# Substitutions in an antibody Fv against a LysM domain-containing protein

The target is a LysM domain-containing protein from Pseudonocardiaceae.

Target sequence: MAALAAAAISLVYLQASGISGVPDRTTTAHVQVGETLRDVAERSAPGSDPEAVAERISELNGLGGPDAVVRPGQALTVPDGLPAP

Starting Fv, numbered sequentially along each chain: VH: QVQLQQPGAELVKPGASVKLSCKASGYNFAIYWMNWVKQRPGQGLEWIGNILPHNNIINYNERFKSKATLTVDTSSSTAYMQLSSLTSDDSAVYYCARLSRYYGGGAYWGQGTLVTVSA VL: EIVMTQAAPSVPVTPGESVSISCRSSKSLLYSNGHSYLYWFLQRPGQSPQLLIYRASNRQSGVPDRFSGSGSGTAFTLRISRVEAEDVGVYYCLQYATAPATFGAGTKLELK

This is the structural model for those sequences.
Amino acid sequence: MAALAAAAISLVYLQASGISGVPDRTTTAHVQVGETLRDVAERSAPGSDPEAVAERISELNGLGGPDAVVRPGQALTVPDGLPAP
Amino acid sequence: QVQLQQPGAELVKPGASVKLSCKASGYNFAIYWMNWVKQRPGQGLEWIGNILPHNNIINYNERFKSKATLTVDTSSSTAYMQLSSLTSDDSAVYYCARLSRYYGGGAYWGQGTLVTVSA
Amino acid sequence: EIVMTQAAPSVPVTPGESVSISCRSSKSLLYSNGHSYLYWFLQRPGQSPQLLIYRASNRQSGVPDRFSGSGSGTAFTLRISRVEAEDVGVYYCLQYATAPATFGAGTKLELK
Repeated sequence: MAALAAAAISLVYLQASGISGVPDRTTTAHVQVGETLRDVAERSAPGSDPEAVAERISELNGLGGPDAVVRPGQALTVPDGLPAP
Repeated sequence: QVQLQQPGAELVKPGASVKLSCKASGYNFAIYWMNWVKQRPGQGLEWIGNILPHNNIINYNERFKSKATLTVDTSSSTAYMQLSSLTSDDSAVYYCARLSRYYGGGAYWGQGTLVTVSA
Repeated sequence: EIVMTQAAPSVPVTPGESVSISCRSSKSLLYSNGHSYLYWFLQRPGQSPQLLIYRASNRQSGVPDRFSGSGSGTAFTLRISRVEAEDVGVYYCLQYATAPATFGAGTKLELK
């Protein structure tokens, strides 16, 4: 009973936390005034863990890590986690 | 089913150049870094550099900057490393590897190409 | 460049024993997100390297639970409990936090 419930809770928790993964599909996003990489991550792939998305954006653009400073107007290749039209 | 396919061996003469290939399949080649690693017989692993195909960003280990040139052909999902001015010190196994820092990115290695520099 | 030091070039072991392999970095591998970008690879004789541990403490899928990683910042340990014959090979740590990526010199696990 407890072992089955723990496994079910772990699976639901992983899905709810955005562990479903960072999308492979990409698009271009432009950094807005006052945004960090995390801010771009949250709007480009809101269904995924924002720290994982920010790390992936850093990787996709050759930046120094998820803390990398970005500038307004900078074009970034980002995971596309928005619904298709 | 990510696979990195490398030729098994290359025999080359001193002073020549060689262009090693790494053909990728089973994933989107354009959006993952491709890394190159050298291993001399009985020795450890040395990172040579990496290349990101979609925007052609390249990082080199300073020790290999004048030796290695990294390129990609995205249409054939193939990464290349050219080694120039070959000497016996360049005799080694050369691996390509897909390495990633982000959560869930994994690590995938080719089988390696043995380069033998012999007069 | 970040220097990775594996102080022991080899470790002899009897099957069934537990062993630890150390790796130290010349600079912190810890980022503000709480992750240390330290990786452990095993290279068995005649084979390509295989990922065991990513981000210091996370076991790669398919890797037996007798392998575990620990440490943060500049000091890292790979522990292998109940060593088996198939664990023989050379263990490398890799920092993949900043370019150039750098490997430790390797620690060879040998059966006594």

All structures and outcomes here are computed predictions, untested by experiment.

## Round 1: heavy p.Ile31Met/light p.Asn33Asp

In the predictions, heavy p.Ile31Met/light p.Asn33Asp seems to hurt binding greatly. Heavy Ile31 originally rests against target Asp24, Thr26 and Leu60, and light Asn33 against target Pro66. The variant cannot be placed reliably, leaving the cause unclear. The starting design remains the reference, the best so far, on which each round builds.

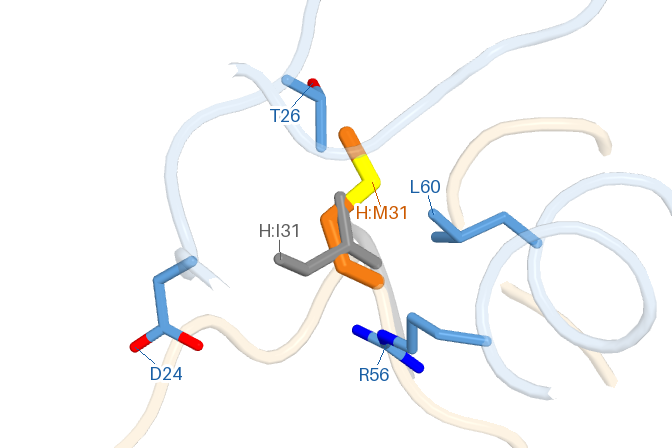
Heavy p.Ile31Met, old side chain gray and new orange, beside target Asp24, Thr26, Arg56 and Leu60 in blue. The close-ups each come from a single predicted structure, whose polar contacts are dashed; some don't hold up in repeat predictions, and the text doesn't count them.

## Round 2: heavy p.His54Gln/p.Ser100Lys

As a variant of the reference, heavy p.His54Gln/p.Ser100Lys is a much weaker predicted binder. In the reference, heavy His54 hydrogen-bonds to the target Leu60 backbone, and heavy Ser100 to target Glu59. No dependable complex emerges to show which replacement matters.

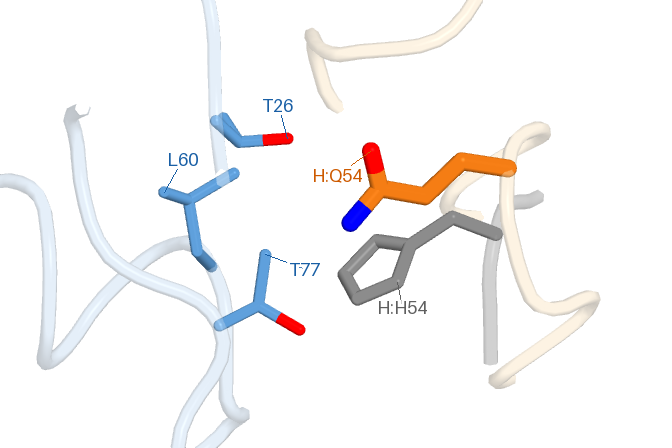
Heavy p.His54Gln with target Thr26, Leu60 and Thr77.

## Round 3: heavy p.Gly106Ser/light p.His35Lys

There is reason to expect that heavy p.Gly106Ser/light p.His35Lys makes binding stronger. Light His35 has no stable target contact, whereas lysine forms a salt bridge with target Glu55. A long, positive side chain plausibly suits this acidic helix, though heavy Ser106, itself without lasting contacts, may help indirectly. Both substitutions enter the reference.

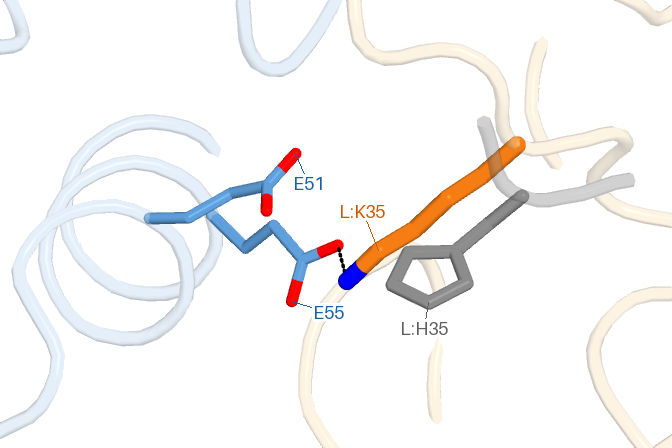
Light p.His35Lys with target Glu51 and Glu55.

## Round 4: heavy p.Tyr32Arg/p.Tyr102Ala

The heavy p.Tyr32Arg/p.Tyr102Ala change seems to hurt predicted binding severely. Heavy Tyr32 hydrogen-bonds to target Asp24 and leans on Arg56, while heavy Tyr102 covers target Glu55, Ser58, Glu59, Gly65 and Pro66. Removing both rings probably costs considerable packing, although the variant's placement is uncertain.

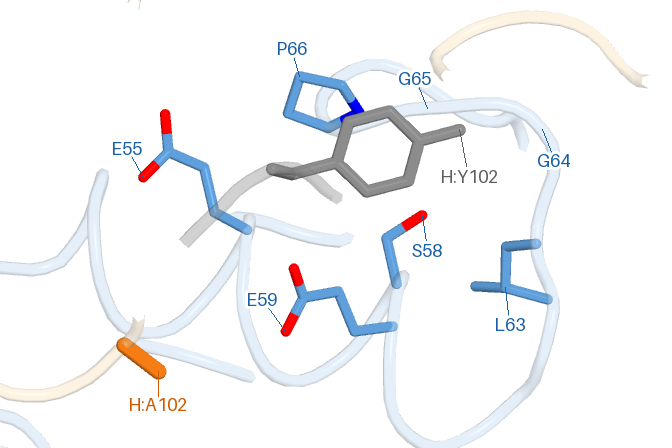
Heavy p.Tyr102Ala, overlaid on the reference pose, with target Glu55, Ser58, Glu59 and Pro66.

## Round 5: heavy p.Asn28Gln/p.Ile31Thr

Relative to the reference, heavy p.Asn28Gln/p.Ile31Thr is a weaker predicted binder. Heavy Gln28 gains packing against target Asp24; heavy Thr31 loses it but adds a hydrogen bond to target Arg56. Heavy Tyr102 also loses contact with target Ser58 and Glu59, which may outweigh the gains.

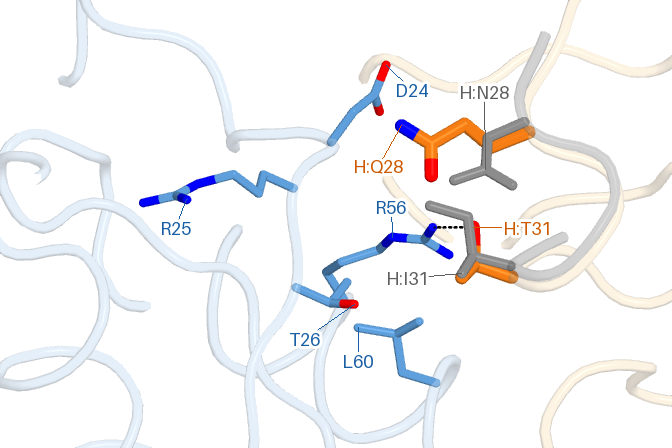
Heavy p.Asn28Gln/p.Ile31Thr with target Asp24, Arg56 and Leu60.

## Round 6: heavy p.Tyr32Leu/light p.Tyr37Arg

There is reason to expect that heavy p.Tyr32Leu/light p.Tyr37Arg makes binding much weaker. Heavy Tyr32 and light Tyr37 hydrogen-bond to target Asp24 and Glu55, respectively. Leucine's side chain cannot form such a bond, but without a trustworthy structure neither substitution can be singled out.

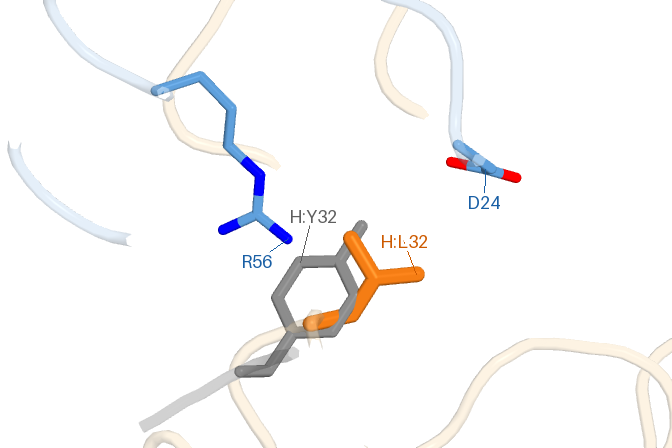
Heavy p.Tyr32Leu with target Asp24 and Arg56.

## Round 7: heavy p.Arg101Tyr/light p.Asn33Arg

The heavy p.Arg101Tyr/light p.Asn33Arg change seems to hurt modelled binding. Heavy Tyr101 retains target Glu59 and adds a hydrogen bond to Ser58. Light Arg33 turns a glancing contact with target Glu51 into a salt bridge but approaches target Arg38. Repulsion there may offset the gains, as may a shifted pose in which heavy Tyr102 loses two hydrogen bonds.

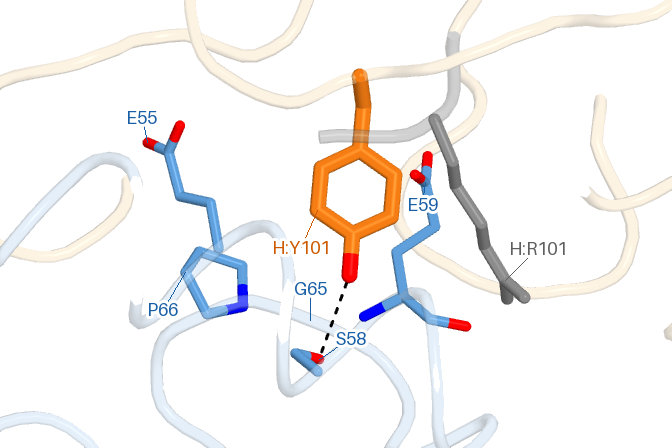
Heavy p.Arg101Tyr with target Glu55, Ser58 and Glu59.

## Round 8: light p.Ser32Glu/p.Asn33Trp

As a variant of the reference, light p.Ser32Glu/p.Asn33Trp is predicted to bind far more weakly. Light Trp33 gains packing against target Arg38, Glu51, Ala54 and Pro66, but light Glu32 forfeits serine's hydrogen bonds to target Asp67. An acid facing another acid is probably unfavorable.

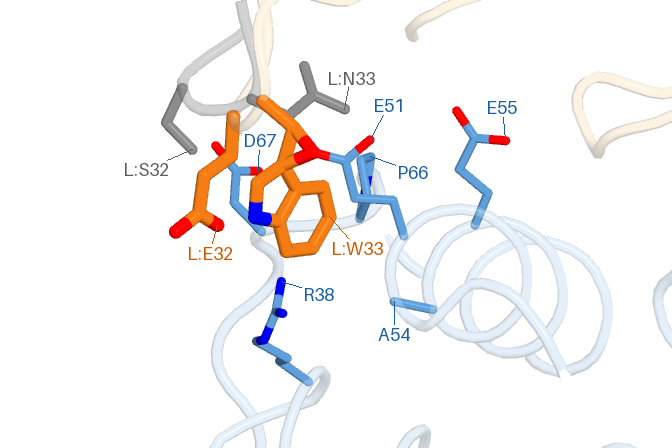
Light p.Ser32Glu/p.Asn33Trp with target Arg38, Glu51, Pro66 and Asp67.

## Round 9: heavy p.Tyr102Trp/light p.Ala99Leu

There is reason to expect that heavy p.Tyr102Trp/light p.Ala99Leu strengthens binding. Heavy Trp102 keeps tyrosine's packing, extends it to target Gly64, and hydrogen-bonds to the backbone of target Leu63 instead of Gly65. The larger ring may better cover this glycine-rich loop. Light position 99 makes no persistent contact before or after, though an indirect contribution is possible. Both substitutions are carried forward.

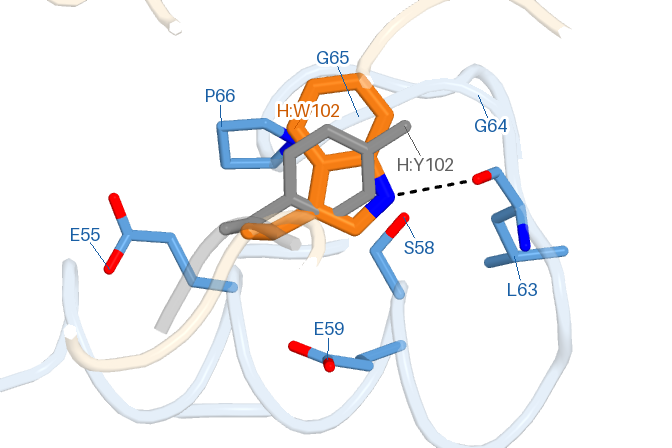
Heavy p.Tyr102Trp with target Glu59, Leu63, Gly64 and Gly65.

## Round 10: heavy p.Tyr32Ser/p.Tyr103Val

The heavy p.Tyr32Ser/p.Tyr103Val change seems to hurt computed binding. Heavy Ser32 loses tyrosine's contacts with target Asp24 and Arg56. Heavy Val103 stays against the helix but no longer reaches target Val22 or Ala52. Both replacements may be too short.

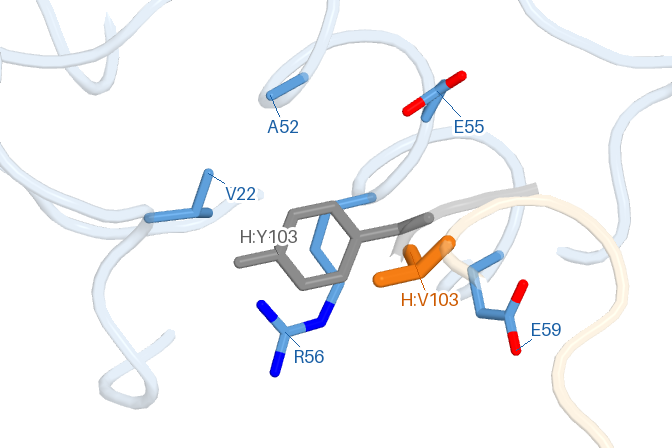
Heavy p.Tyr103Val with target Val22, Ala52, Glu55 and Arg56.

## Round 11: heavy p.Trp33Ser/light p.Tyr31Ser

Compared with the reference, heavy p.Trp33Ser/light p.Tyr31Ser is a stronger predicted binder. Heavy Ser33 gives up tryptophan's hydrogen bond to the target Glu59 backbone, and light position 31 only grazes the target either way. Light Tyr37 gains packing against target Glu55, while heavy Trp102 loses its bond to target Leu63. These contacts do not readily explain the improvement. Both serines join the reference.

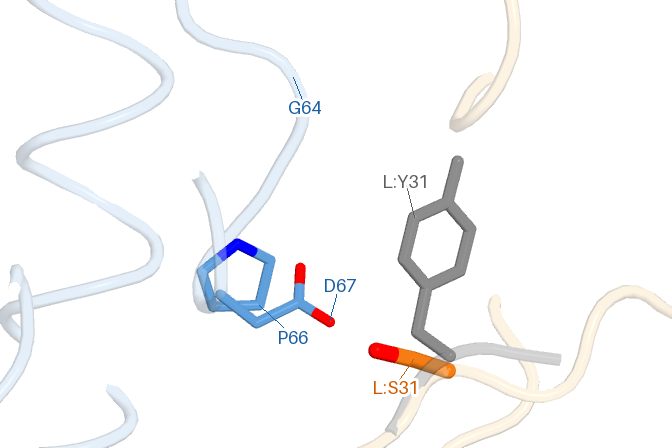
Light p.Tyr31Ser with target Gly64, Pro66 and Asp67.

## Round 12: heavy p.Tyr32Glu/light p.Asn33Val

There is reason to expect that heavy p.Tyr32Glu/light p.Asn33Val makes binding far weaker. Heavy Glu32 trades its hold on target Asp24 for a salt bridge with Arg56, and lies near the like-charged target Glu59 in an altered pose. Light Val33 touches target Glu51 without asparagine's hydrogen bond. Repulsion and lost bonds may both contribute.

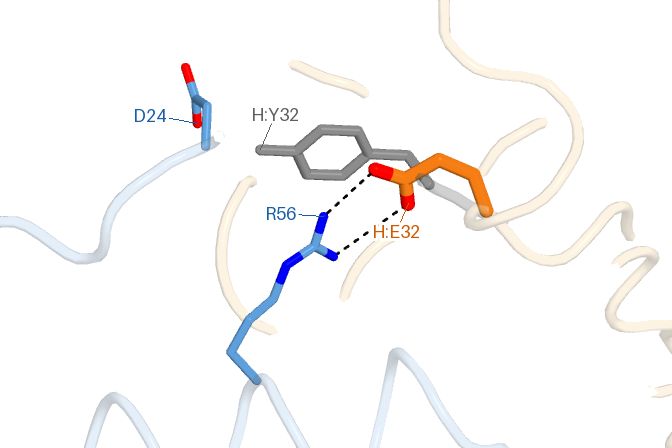
Heavy p.Tyr32Glu with target Asp24 and Arg56.

## Round 13: heavy p.Ile31Tyr/light p.Ser32Val

The heavy p.Ile31Tyr/light p.Ser32Val change seems to hurt predicted binding. Heavy Tyr31 keeps target Leu60 but exchanges Asp24 for Thr77. Light Val32 meets target Asp67 without serine's hydroxyl, plausibly depriving the carboxylate of a hydrogen-bond partner.

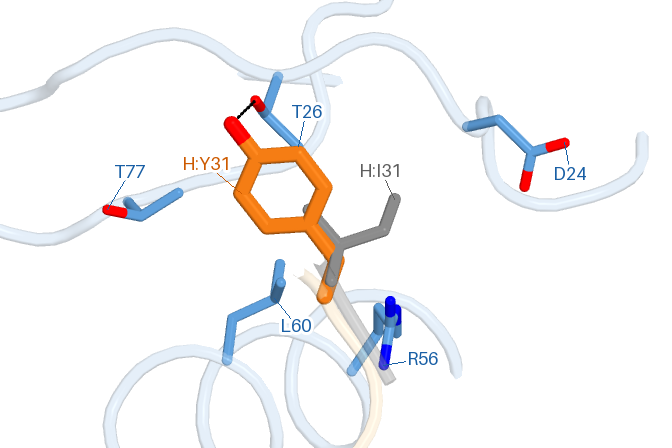
Heavy p.Ile31Tyr with target Asp24, Leu60 and Thr77.

## Round 14: heavy p.Arg101Lys/p.Tyr103Leu

As a variant of the reference, heavy p.Arg101Lys/p.Tyr103Leu is a far weaker modelled binder. Heavy Lys101 adds a salt bridge to target Glu55. However, heavy Leu103 retains only target Arg56, losing Val22, Ala52, Glu55 and Glu59, and heavy Trp102 also sheds packing. The salt bridge apparently cannot compensate.

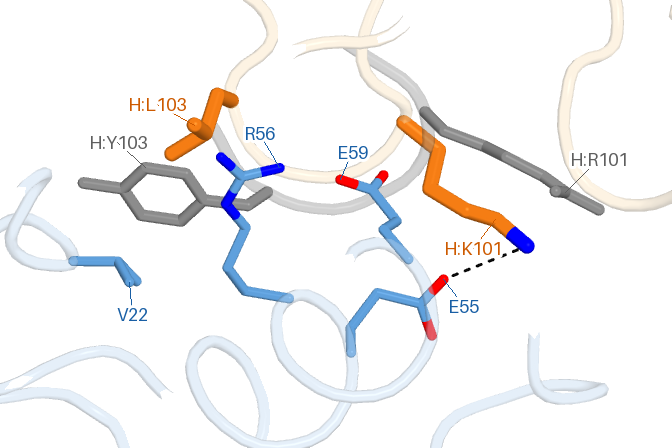
Heavy p.Arg101Lys/p.Tyr103Leu, with the reference overlaid on the new pose, beside target Val22, Glu55, Arg56 and Glu59.

## Round 15: heavy p.Tyr32Arg/p.Tyr103Thr

There is reason to expect that heavy p.Tyr32Arg/p.Tyr103Thr weakens binding greatly. Heavy Arg32 replaces a hydrogen bond to target Asp24 with a salt bridge but brings positive charge beside target Arg56. Heavy Thr103 loses target Val22 and Ala52. Repulsion and reduced reach are both plausible causes.

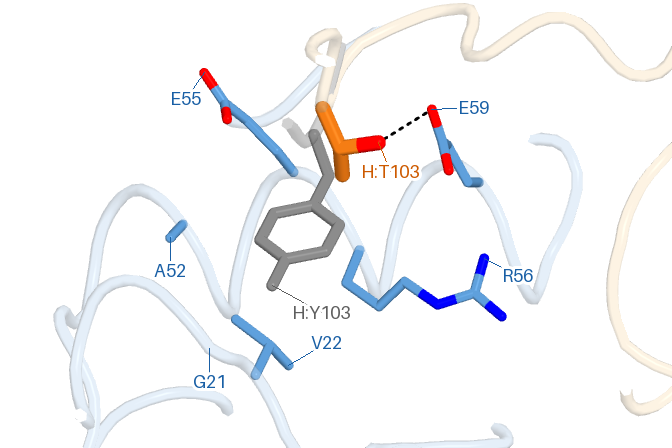
Heavy p.Tyr103Thr with target Val22, Ala52, Arg56 and Glu59.

## Round 16: heavy p.Ile31Gln/p.Leu52Met

The heavy p.Ile31Gln/p.Leu52Met change seems to hurt computed binding severely. Heavy Gln31 exchanges packing against target Asp24 for a hydrogen bond to Thr26, while heavy Met52, like leucine, touches target Leu60. Heavy Arg101 loses packing against target Glu59. These modest differences leave so large a decline unexplained.

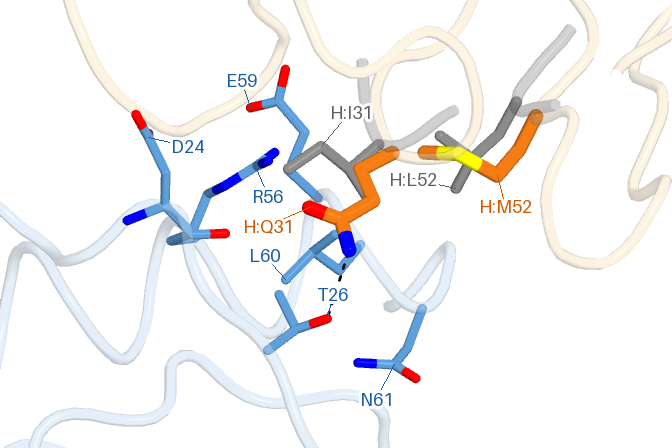
Heavy p.Ile31Gln/p.Leu52Met with target Asp24, Thr26 and Leu60.

## Heavy p.Trp33Ser/p.Tyr102Trp/p.Gly106Ser with light p.Tyr31Ser/p.His35Lys/p.Ala99Leu

The best design is the reference from round 11, which carries these six substitutions. Its interface is modelled with confidence, and it is predicted to bind far better than the starting Fv.

Final sequence: VH: QVQLQQPGAELVKPGASVKLSCKASGYNFAIYSMNWVKQRPGQGLEWIGNILPHNNIINYNERFKSKATLTVDTSSSTAYMQLSSLTSDDSAVYYCARLSRWYGGSAYWGQGTLVTVSA VL: EIVMTQAAPSVPVTPGESVSISCRSSKSLLSSNGKSYLYWFLQRPGQSPQLLIYRASNRQSGVPDRFSGSGSGTAFTLRISRVEAEDVGVYYCLQYATLPATFGAGTKLELK

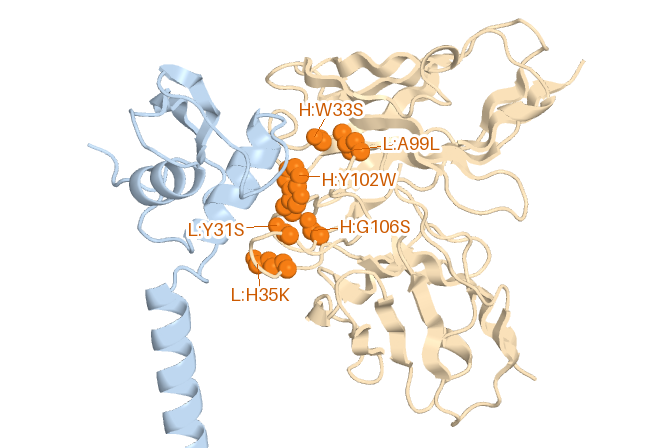
The final complex, target pale blue and binder pale orange, with substituted side chains as orange spheres.

The predictions favor large aromatic residues against the target helix around Glu55 to Glu59: heavy Trp102 extends onto the target's glycine-rich loop, and heavy Tyr103 reaches target Val22. Both join heavy Arg101 in offering backbone hydrogen bonds to target Glu59. Neutral heavy Tyr32 suits the oppositely charged target Asp24 and Arg56. Target Leu60 takes aliphatic packing from heavy Ile31 and Leu52, while its backbone bonds to polar heavy His54 and Asn55.

On the light chain, the predictions favor partners for acids: positive Lys35 for target Glu51 and Glu55, and hydrogen-bonding light Ser32, Asn33 and Tyr37 for target Asp67, Glu51 and Glu55, respectively.

Because every substitution comes paired, individual preferences remain inferences. With that caution, the predictions disfavor replacing heavy Ile31 or Tyr32, shrinking heavy positions 102 or 103, giving up the small polar residues at light 32 and 33, and gaining a salt bridge at the price of a nearby like charge.